# Mutating a nanobody against a putative regulator from Donghicola

Our target is a putative regulator from Donghicola: MARLLLCDDDPMYSLALSALLGDWGHSVKTTETAQEALDHLASHTVDLAILDVVMPGGGGVSLLHQIKDLYPNLPTIVCTGRDFLFETPLMEIGMEKADEKIKKTIDPADLLAVINRLLKQAKKVG

Our starting nanobody, numbered sequentially along its chain, is: QVQLVESGGGLVQTGDSLRLSCAASGRTSRIYVMGWFRQAPGKERELVAAIFTASGVTYYADFAKGRFTISRDNAKNMLYLRMSSLKPEDTAVYYCAAGRGLYGFTKAEGYDYWGQGTQVTVSS

Structure prediction before any mutation:
Amino acid sequence: MARLLLCDDDPMYSLALSALLGDWGHSVKTTETAQEALDHLASHTVDLAILDVVMPGGGGVSLLHQIKDLYPNLPTIVCTGRDFLFETPLMEIGMEKADEKIKKTIDPADLLAVINRLLKQAKKVG
Amino acid sequence: QVQLVESGGGLVQTGDSLRLSCAASGRTSRIYVMGWFRQAPGKERELVAAIFTASGVTYYADFAKGRFTISRDNAKNMLYLRMSSLKPEDTAVYYCAAGRGLYGFTKAEGYDYWGQGTQVTVSS
């Protein structure tokens, strides 16, 4: 069991993903904005974060950088909708701090494997 | 390869109840969401209700809330839609659908397997 943070402003995807992760035995906090995610991290322990790259008002890449600055050992996955396109080298550089990058269309079994690997790696590094 | 076969449609009167069934067979272990869609003549398929196969969490379109219930029998690989207080506006072909992923589950594009459909006609 791990404590997961999901930051995504799509309420349907958040419902679906939190239901799946809860069924896998994790506790999931969902947030809709970068500020809500940072507020939660300031007052709660989180073992892994999943961040939407494309949110209204921007912020997925900016949130990733803030999280890595404040919580450098927190495993972080960035995710995109199926139509997301990387358009600049700056965006690719901005996302390189993420421990994994996934599409939201990922097979849920593969997502579980990524989460489990990142959680195990975090325990080994300490 | 997943096969979906709907049954239970028919002609009913306004105010009646009806239960649709969907038998799922084949390689169902990678199905994470199942849903009922409907399509009236001249309209696009629209979601009626969805259920996530492991957790049992459900989602309903606004028009279905309070009148329709989606449920699943895991042992029999059956999906159900109980429809009550039926109206002429509910007249449509109803489809069972199954998806291998969670993203976009409120849209037809989010589903990988489809049944042939069952007609529901509600007369006044």

Every structure here is predicted, and every binding outcome is inferred from those structures rather than measured.

## 1. A54N+S55H

We begin in the nanobody's CDR2, where A54 rests against D23 of a target helix and S55 against nearby A19. With A54N+S55H, the ranking hardly moves.

N54 hydrogen-bonds to target D23, H55 keeps A19, and both reach L20. Lost packing at binder positions 57, 105 and 106 may offset those gains. The starting design remains our parent sequence.

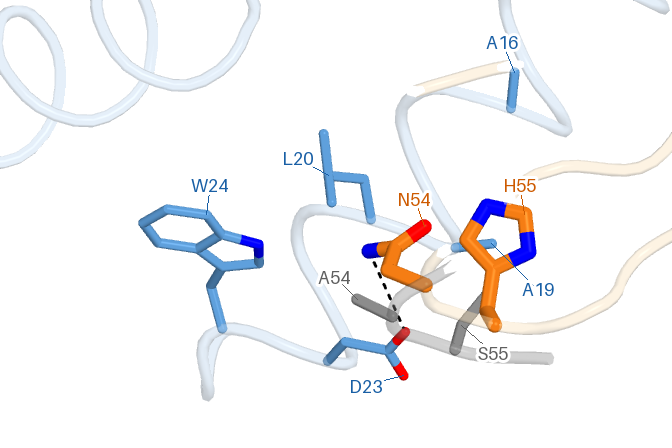
A54N+S55H near target A19, L20 and D23, with old side chains gray, new ones orange and target residues blue. Here and below, any dashes link polar atoms that lie close in one sampled model; the text goes by what most predictions agree on, which may be fewer bonds.

## 2. F52R+A54Y

Binder F52 sits on target A16, and A54 on target D23. F52R+A54Y ranks far worse.

The prediction finds no reliable pose, so we have no contacts to inspect. A charge facing a nonpolar surface, a bulky ring close to the helix, or both could be responsible.

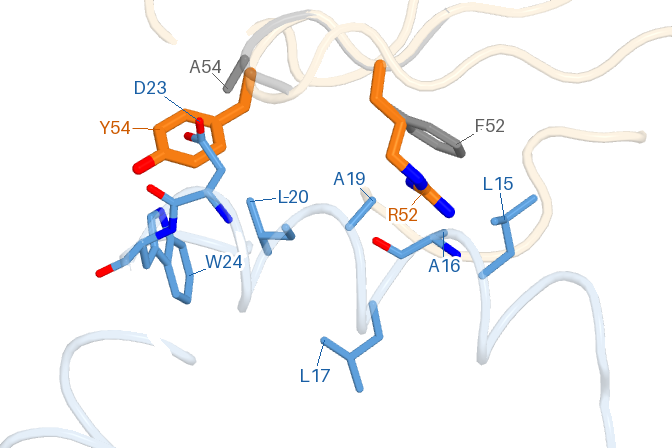
F52R+A54Y laid onto the parent's pose, beside target A16, A19, L20 and D23.

## 3. F105M+E109Q

Now to CDR3, where F105 covers target M12 and A16, while binder E109 has no lasting partner. F105M+E109Q is predicted to be neutral.

Methionine retains only M12, but binder L102 picks up target Y13 and L17. A flexible hydrophobic chain seems able to stand in for phenylalanine.

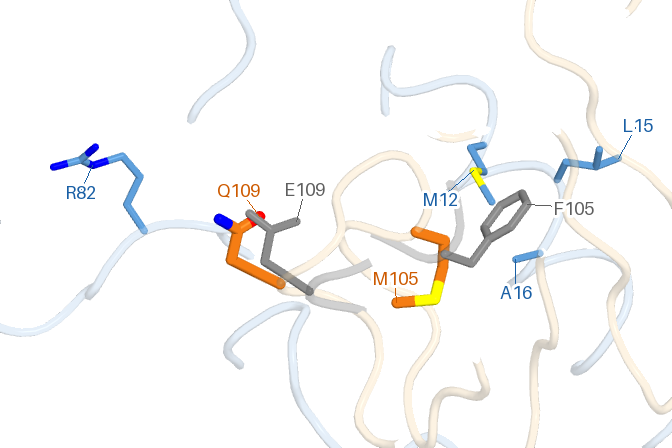
F105M+E109Q with target M12, L15, A16 and R82.

## 4. Y32F+T106F

Y32, in CDR1, leans on target P108, and binder T106 on target M12. Making both phenylalanine gives a variant that ranks lower.

Each ring keeps its predecessor's partner, so the contacts don't explain the drop.

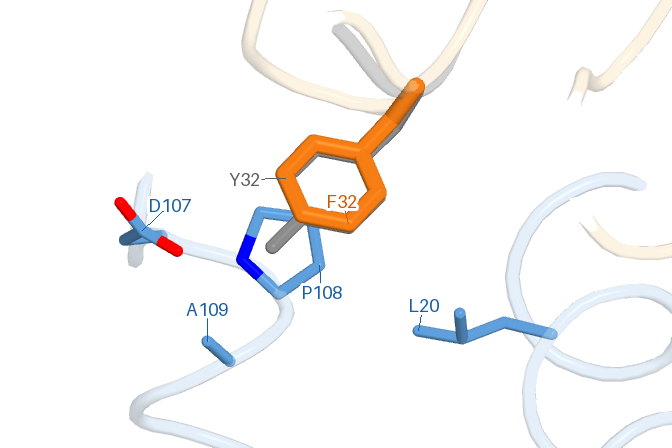
Y32F beside target L20, D107, P108 and A109.

## 5. R100S+Y103N

Binder Y103 nestles among target Y13 and the loop residues G81, K104 and T105, while binder R100 just grazes target P108. R100S+Y103N comes out far behind in the prediction.

No convincing pose emerges. Asparagine probably cannot fill the tyrosine's space, although losing the arginine may matter too.

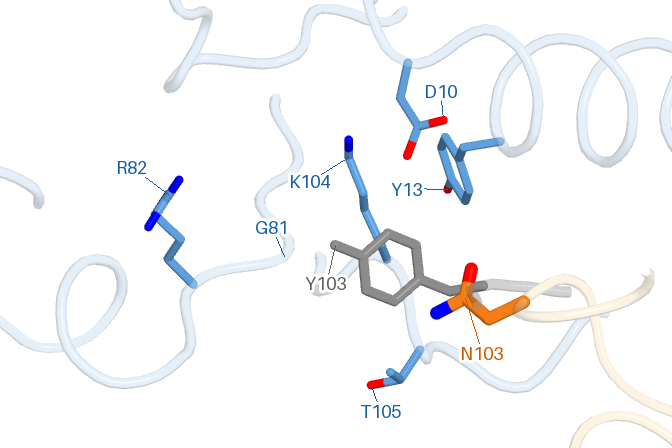
Y103N with target Y13, G81, K104 and T105.

## 6. S55R+F105Y

We return to binder S55, on target A19, and binder F105, on target M12 and A16. S55R+F105Y ranks far higher and becomes the parent sequence.

R55 keeps A19 and forms a salt bridge with target D23. Y105 stays on M12 and hydrogen-bonds to target D10. Elsewhere, binder R30 gains a salt bridge to target D110. Adding polar bonds while retaining some packing plausibly helps, but we cannot divide the credit between the mutations.

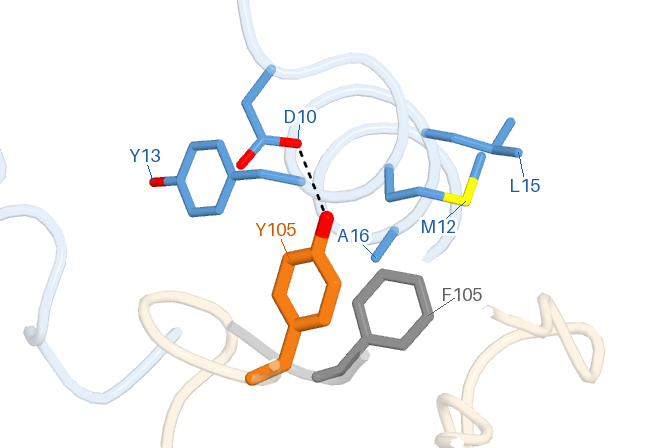
F105Y with target D10, M12 and A16.

## 7. R30L+L102V

Binder R30 pairs with target D107 and D110, and binder L102 lies among target Y13, A16, L17, L20 and P108. R30L+L102V is predicted to be strongly deleterious.

The nanobody can no longer be placed with confidence. Leucine cannot replace a positive charge beside the aspartates, which is a likely cause, though the shorter valine may contribute.

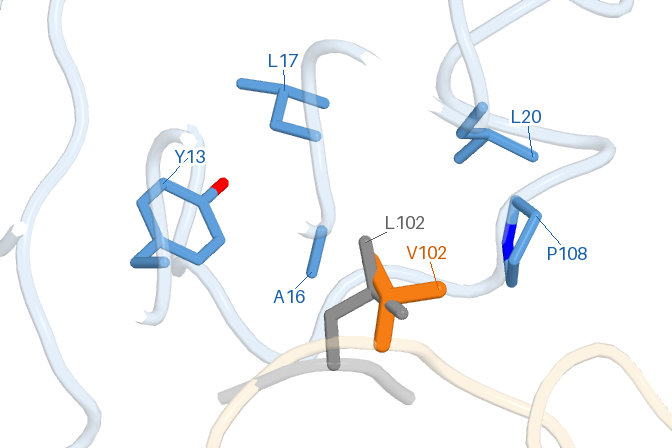
L102V among target Y13, A16, L17, L20 and P108.

## 8. R30I+T58L

This variant changes the same salt-bridging arginine along with binder T58, which only brushes target M12. R30I+T58L ranks far lower.

L58 remains peripheral, while I30 makes no persistent contact. Neighboring Y32 also loses target W24 and D107, suggesting that the arginine helps hold CDR1 against this acidic patch.

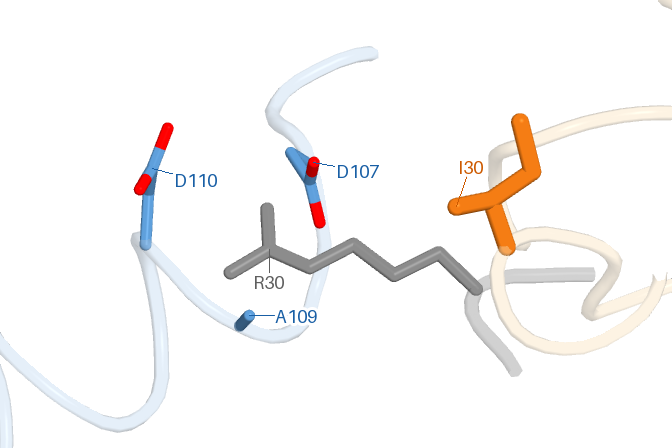
R30I near target D107, A109 and D110.

## 9. R55Y+T58W

Binder R55 lies over target A19 and pairs with D23, while binder T58 skims target M12. Put aromatic rings at both positions, and the variant ranks worse.

Y55 hydrogen-bonds to D23, and W58 still hardly reaches M12. Binder Y59 loses M12, however, and Y105 loses its bond to target D10, so the cost may lie in disturbed neighbors.

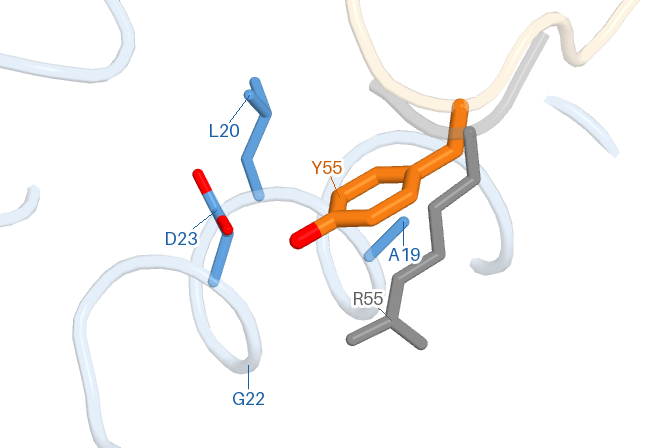
R55Y beside target A19, L20, G22 and D23.

## 10. F52L+Y105W

Binder F52 contacts target A16, and Y105 touches target M12 while bonding to D10. F52L+Y105W comes out ahead in the prediction, and we carry both mutations forward.

L52 keeps A16. W105 gives up D10, but covers M12 and A16 and hydrogen-bonds to the M12 backbone. Its broad ring and NH donor seem well suited to this helix, and the smaller leucine may make room for it.

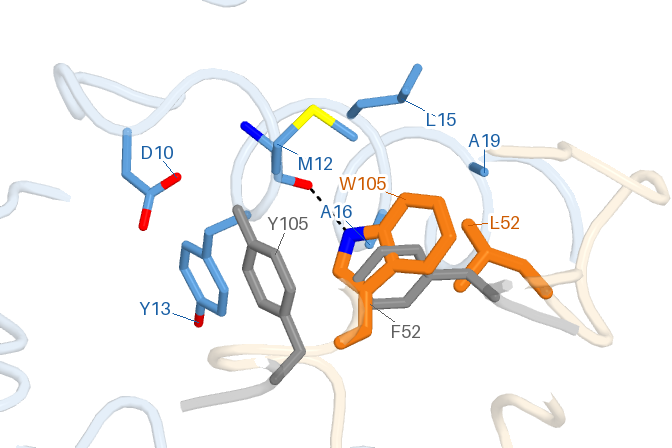
F52L+Y105W with target D10, M12, L15 and A16.

## 11. R55G+V57I

In this parent sequence, R55 touches target G22 and D23 and bonds to the G22 backbone, while V57 meets target L15. R55G+V57I ranks about the same, so neither mutation is kept.

I57 holds L15, while G55 scarcely reaches D23. Binder R30 regains target D110, and Y32 regains packing on target W24 and D107. Either R55 is dispensable here or these changes compensate.

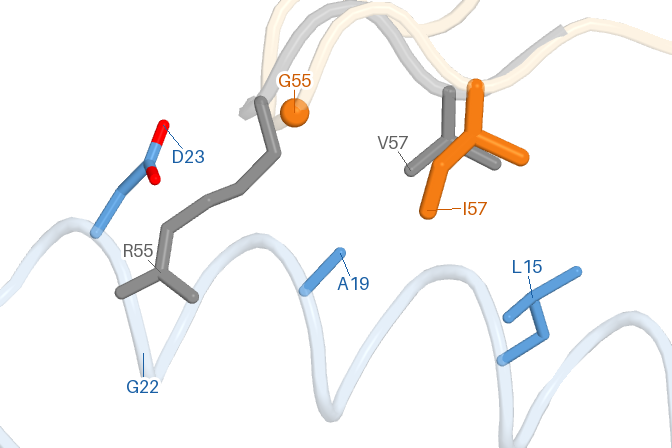
R55G+V57I with target L15, A19, G22 and D23.

## 12. Y59W+W105F

Binder Y59 and W105 share target M12, with W105 also bonding to its backbone and covering target A16. Y59W+W105F is predicted to be deleterious.

Both positions keep their packing, but phenylalanine cannot donate the hydrogen bond. Binder Y32 also loses its bond to the backbone of target A109. These losses may explain the result, though extra bulk at 59 could play a part.

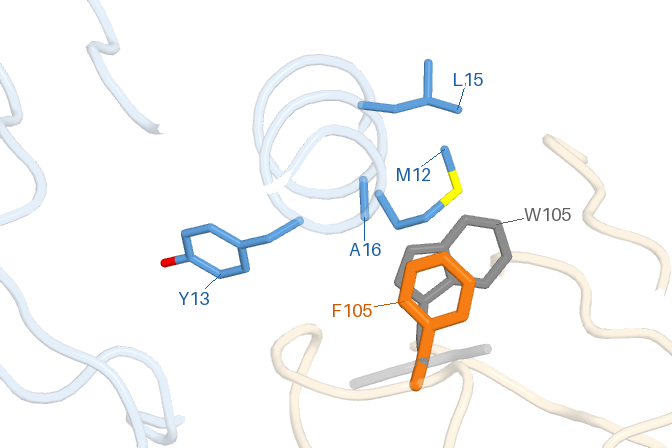
W105F beside target M12, Y13, L15 and A16.

## 13. Y32Q+Y103H

Binder Y32 now touches target L20 and P108 and hydrogen-bonds to D107 and the A109 backbone. Binder Y103 still sits among target Y13, G81, K104 and T105. Y32Q+Y103H ranks much worse.

Q32 retains only P108, and H103 loses G81. Both sites appear to favor tyrosine's reach, but their effects are not separated.

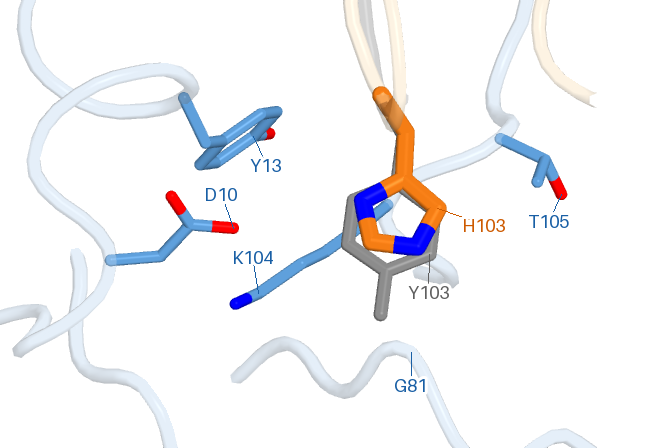
Y103H with target Y13, G81, K104 and T105.

## 14. A54H+L102V

Binder A54 faces target A19, L20 and D23, while L102 spans the target's hydrophobic patch from Y13 to P108. The prediction puts A54H+L102V roughly level with the parent sequence, which stays.

H54 touches only L20. V102 keeps target Y13, A16 and L17 but loses L20 and P108. Valine is tolerated in this setting, pointing toward R30L as the main problem in variant 7.

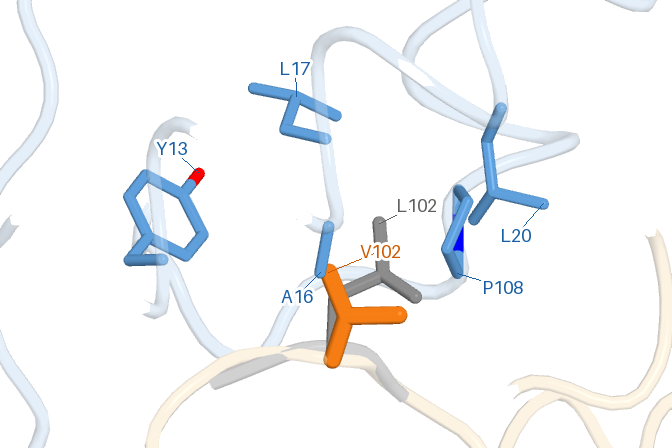
L102V beside target Y13, A16, L17, L20 and P108.

## 15. R55G+Y59N

Next we shorten binder R55, which contacts target G22 and D23, and Y59, which rests on target M12. R55G+Y59N is predicted to be neutral and is not carried forward.

G55 bonds to D23 through its own backbone, and N59 still reaches M12. Neither position seems to need a large side chain.

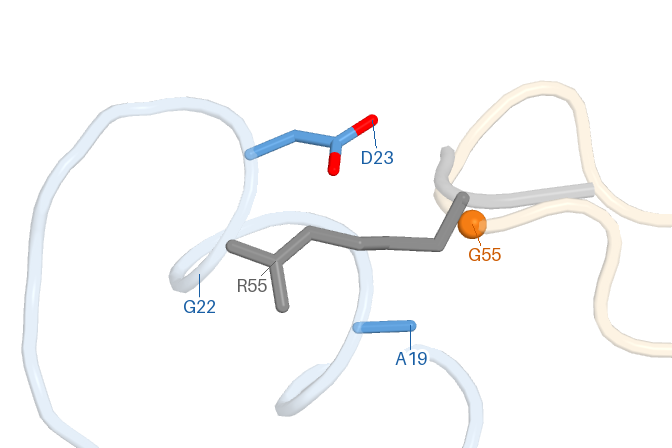
R55G near target A19, G22 and D23.

## 16. Y32F+Y103S

Binder Y32 bonds to target D107 and A109 while touching L20 and P108, and Y103 fills the space by target Y13 and K104. With Y32F+Y103S, the design ranks far lower.

F32, lacking the hydroxyl, keeps only L20, and S103 keeps only K104. As in variant 13, hydrogen bonds and aromatic packing disappear together, and both losses probably count.

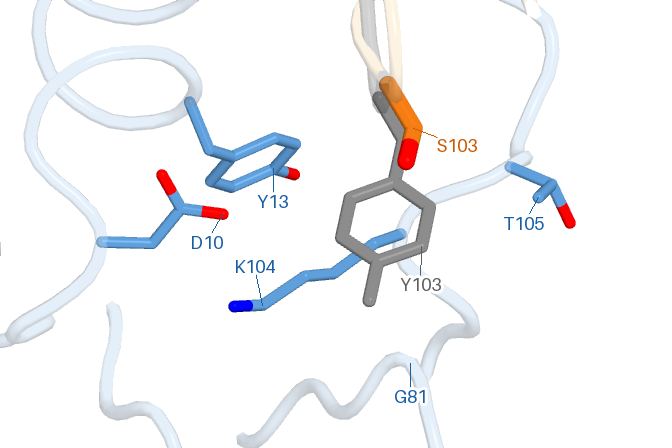
Y103S with target Y13, G81, K104 and T105.

## 17. V57I+G104D

Binder V57 lies against target L15, while G104 in CDR3 has no stable partner. V57I+G104D ranks higher, and both mutations are kept.

I57 stays on L15, and D104 forms a salt bridge with target R82 in a loop. Binder R30 also recovers target D110. Since V57I appeared in a neutral variant, the new charge pair is the likelier cause, though it is never tested alone.

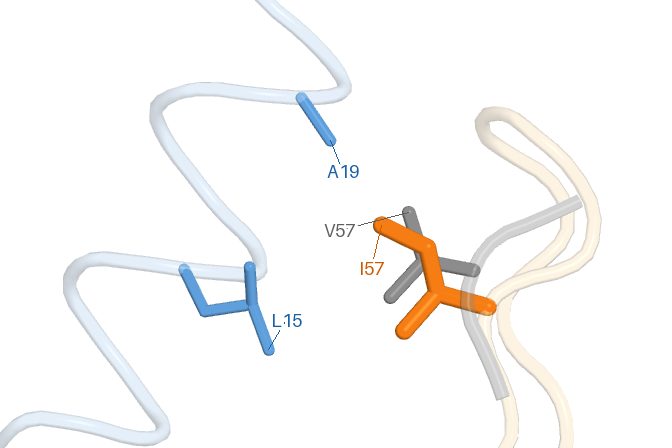
V57I beside target L15 and A19.

## What this target wants from a binder

The best design carries F52L+S55R+V57I+G104D+F105W and ranks far higher than the start: QVQLVESGGGLVQTGDSLRLSCAASGRTSRIYVMGWFRQAPGKERELVAAILTARGITYYADFAKGRFTISRDNAKNMLYLRMSSLKPEDTAVYYCAAGRGLYDWTKAEGYDYWGQGTQVTVSS

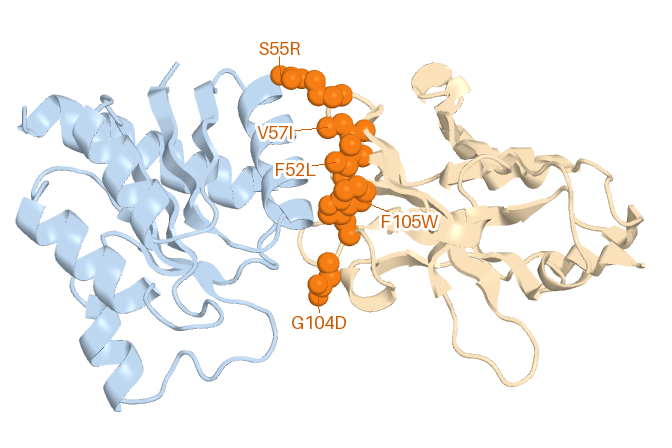
The final complex, with the target pale blue, the binder pale orange and side chains that differ from the start as orange spheres.

The predictions favor a hydrophobic center over the target helix running from M12 to W24. Binder L52, I57 and L102 supply aliphatic packing, and position 105 does best with an aromatic ring that can donate a hydrogen bond. Alongside them, binder Y103 fills the site between target Y13 and the loops, while Y32 combines packing with bonds to target D107 and A109.

Around that center, they favor complementary charges: binder R30 opposite target D107 and D110, and probably D104 opposite target R82. Binder R100 and R55 also pair with target D107 and D23, respectively, although position 55 tolerates glycine.

The predictions argue against hydrophobic replacements for R30 and against trimming the tyrosines at 32 and 103. They also disfavor arginine at 52 combined with tyrosine at 54. Because the mutations come in pairs, each preference at a single position remains an inference.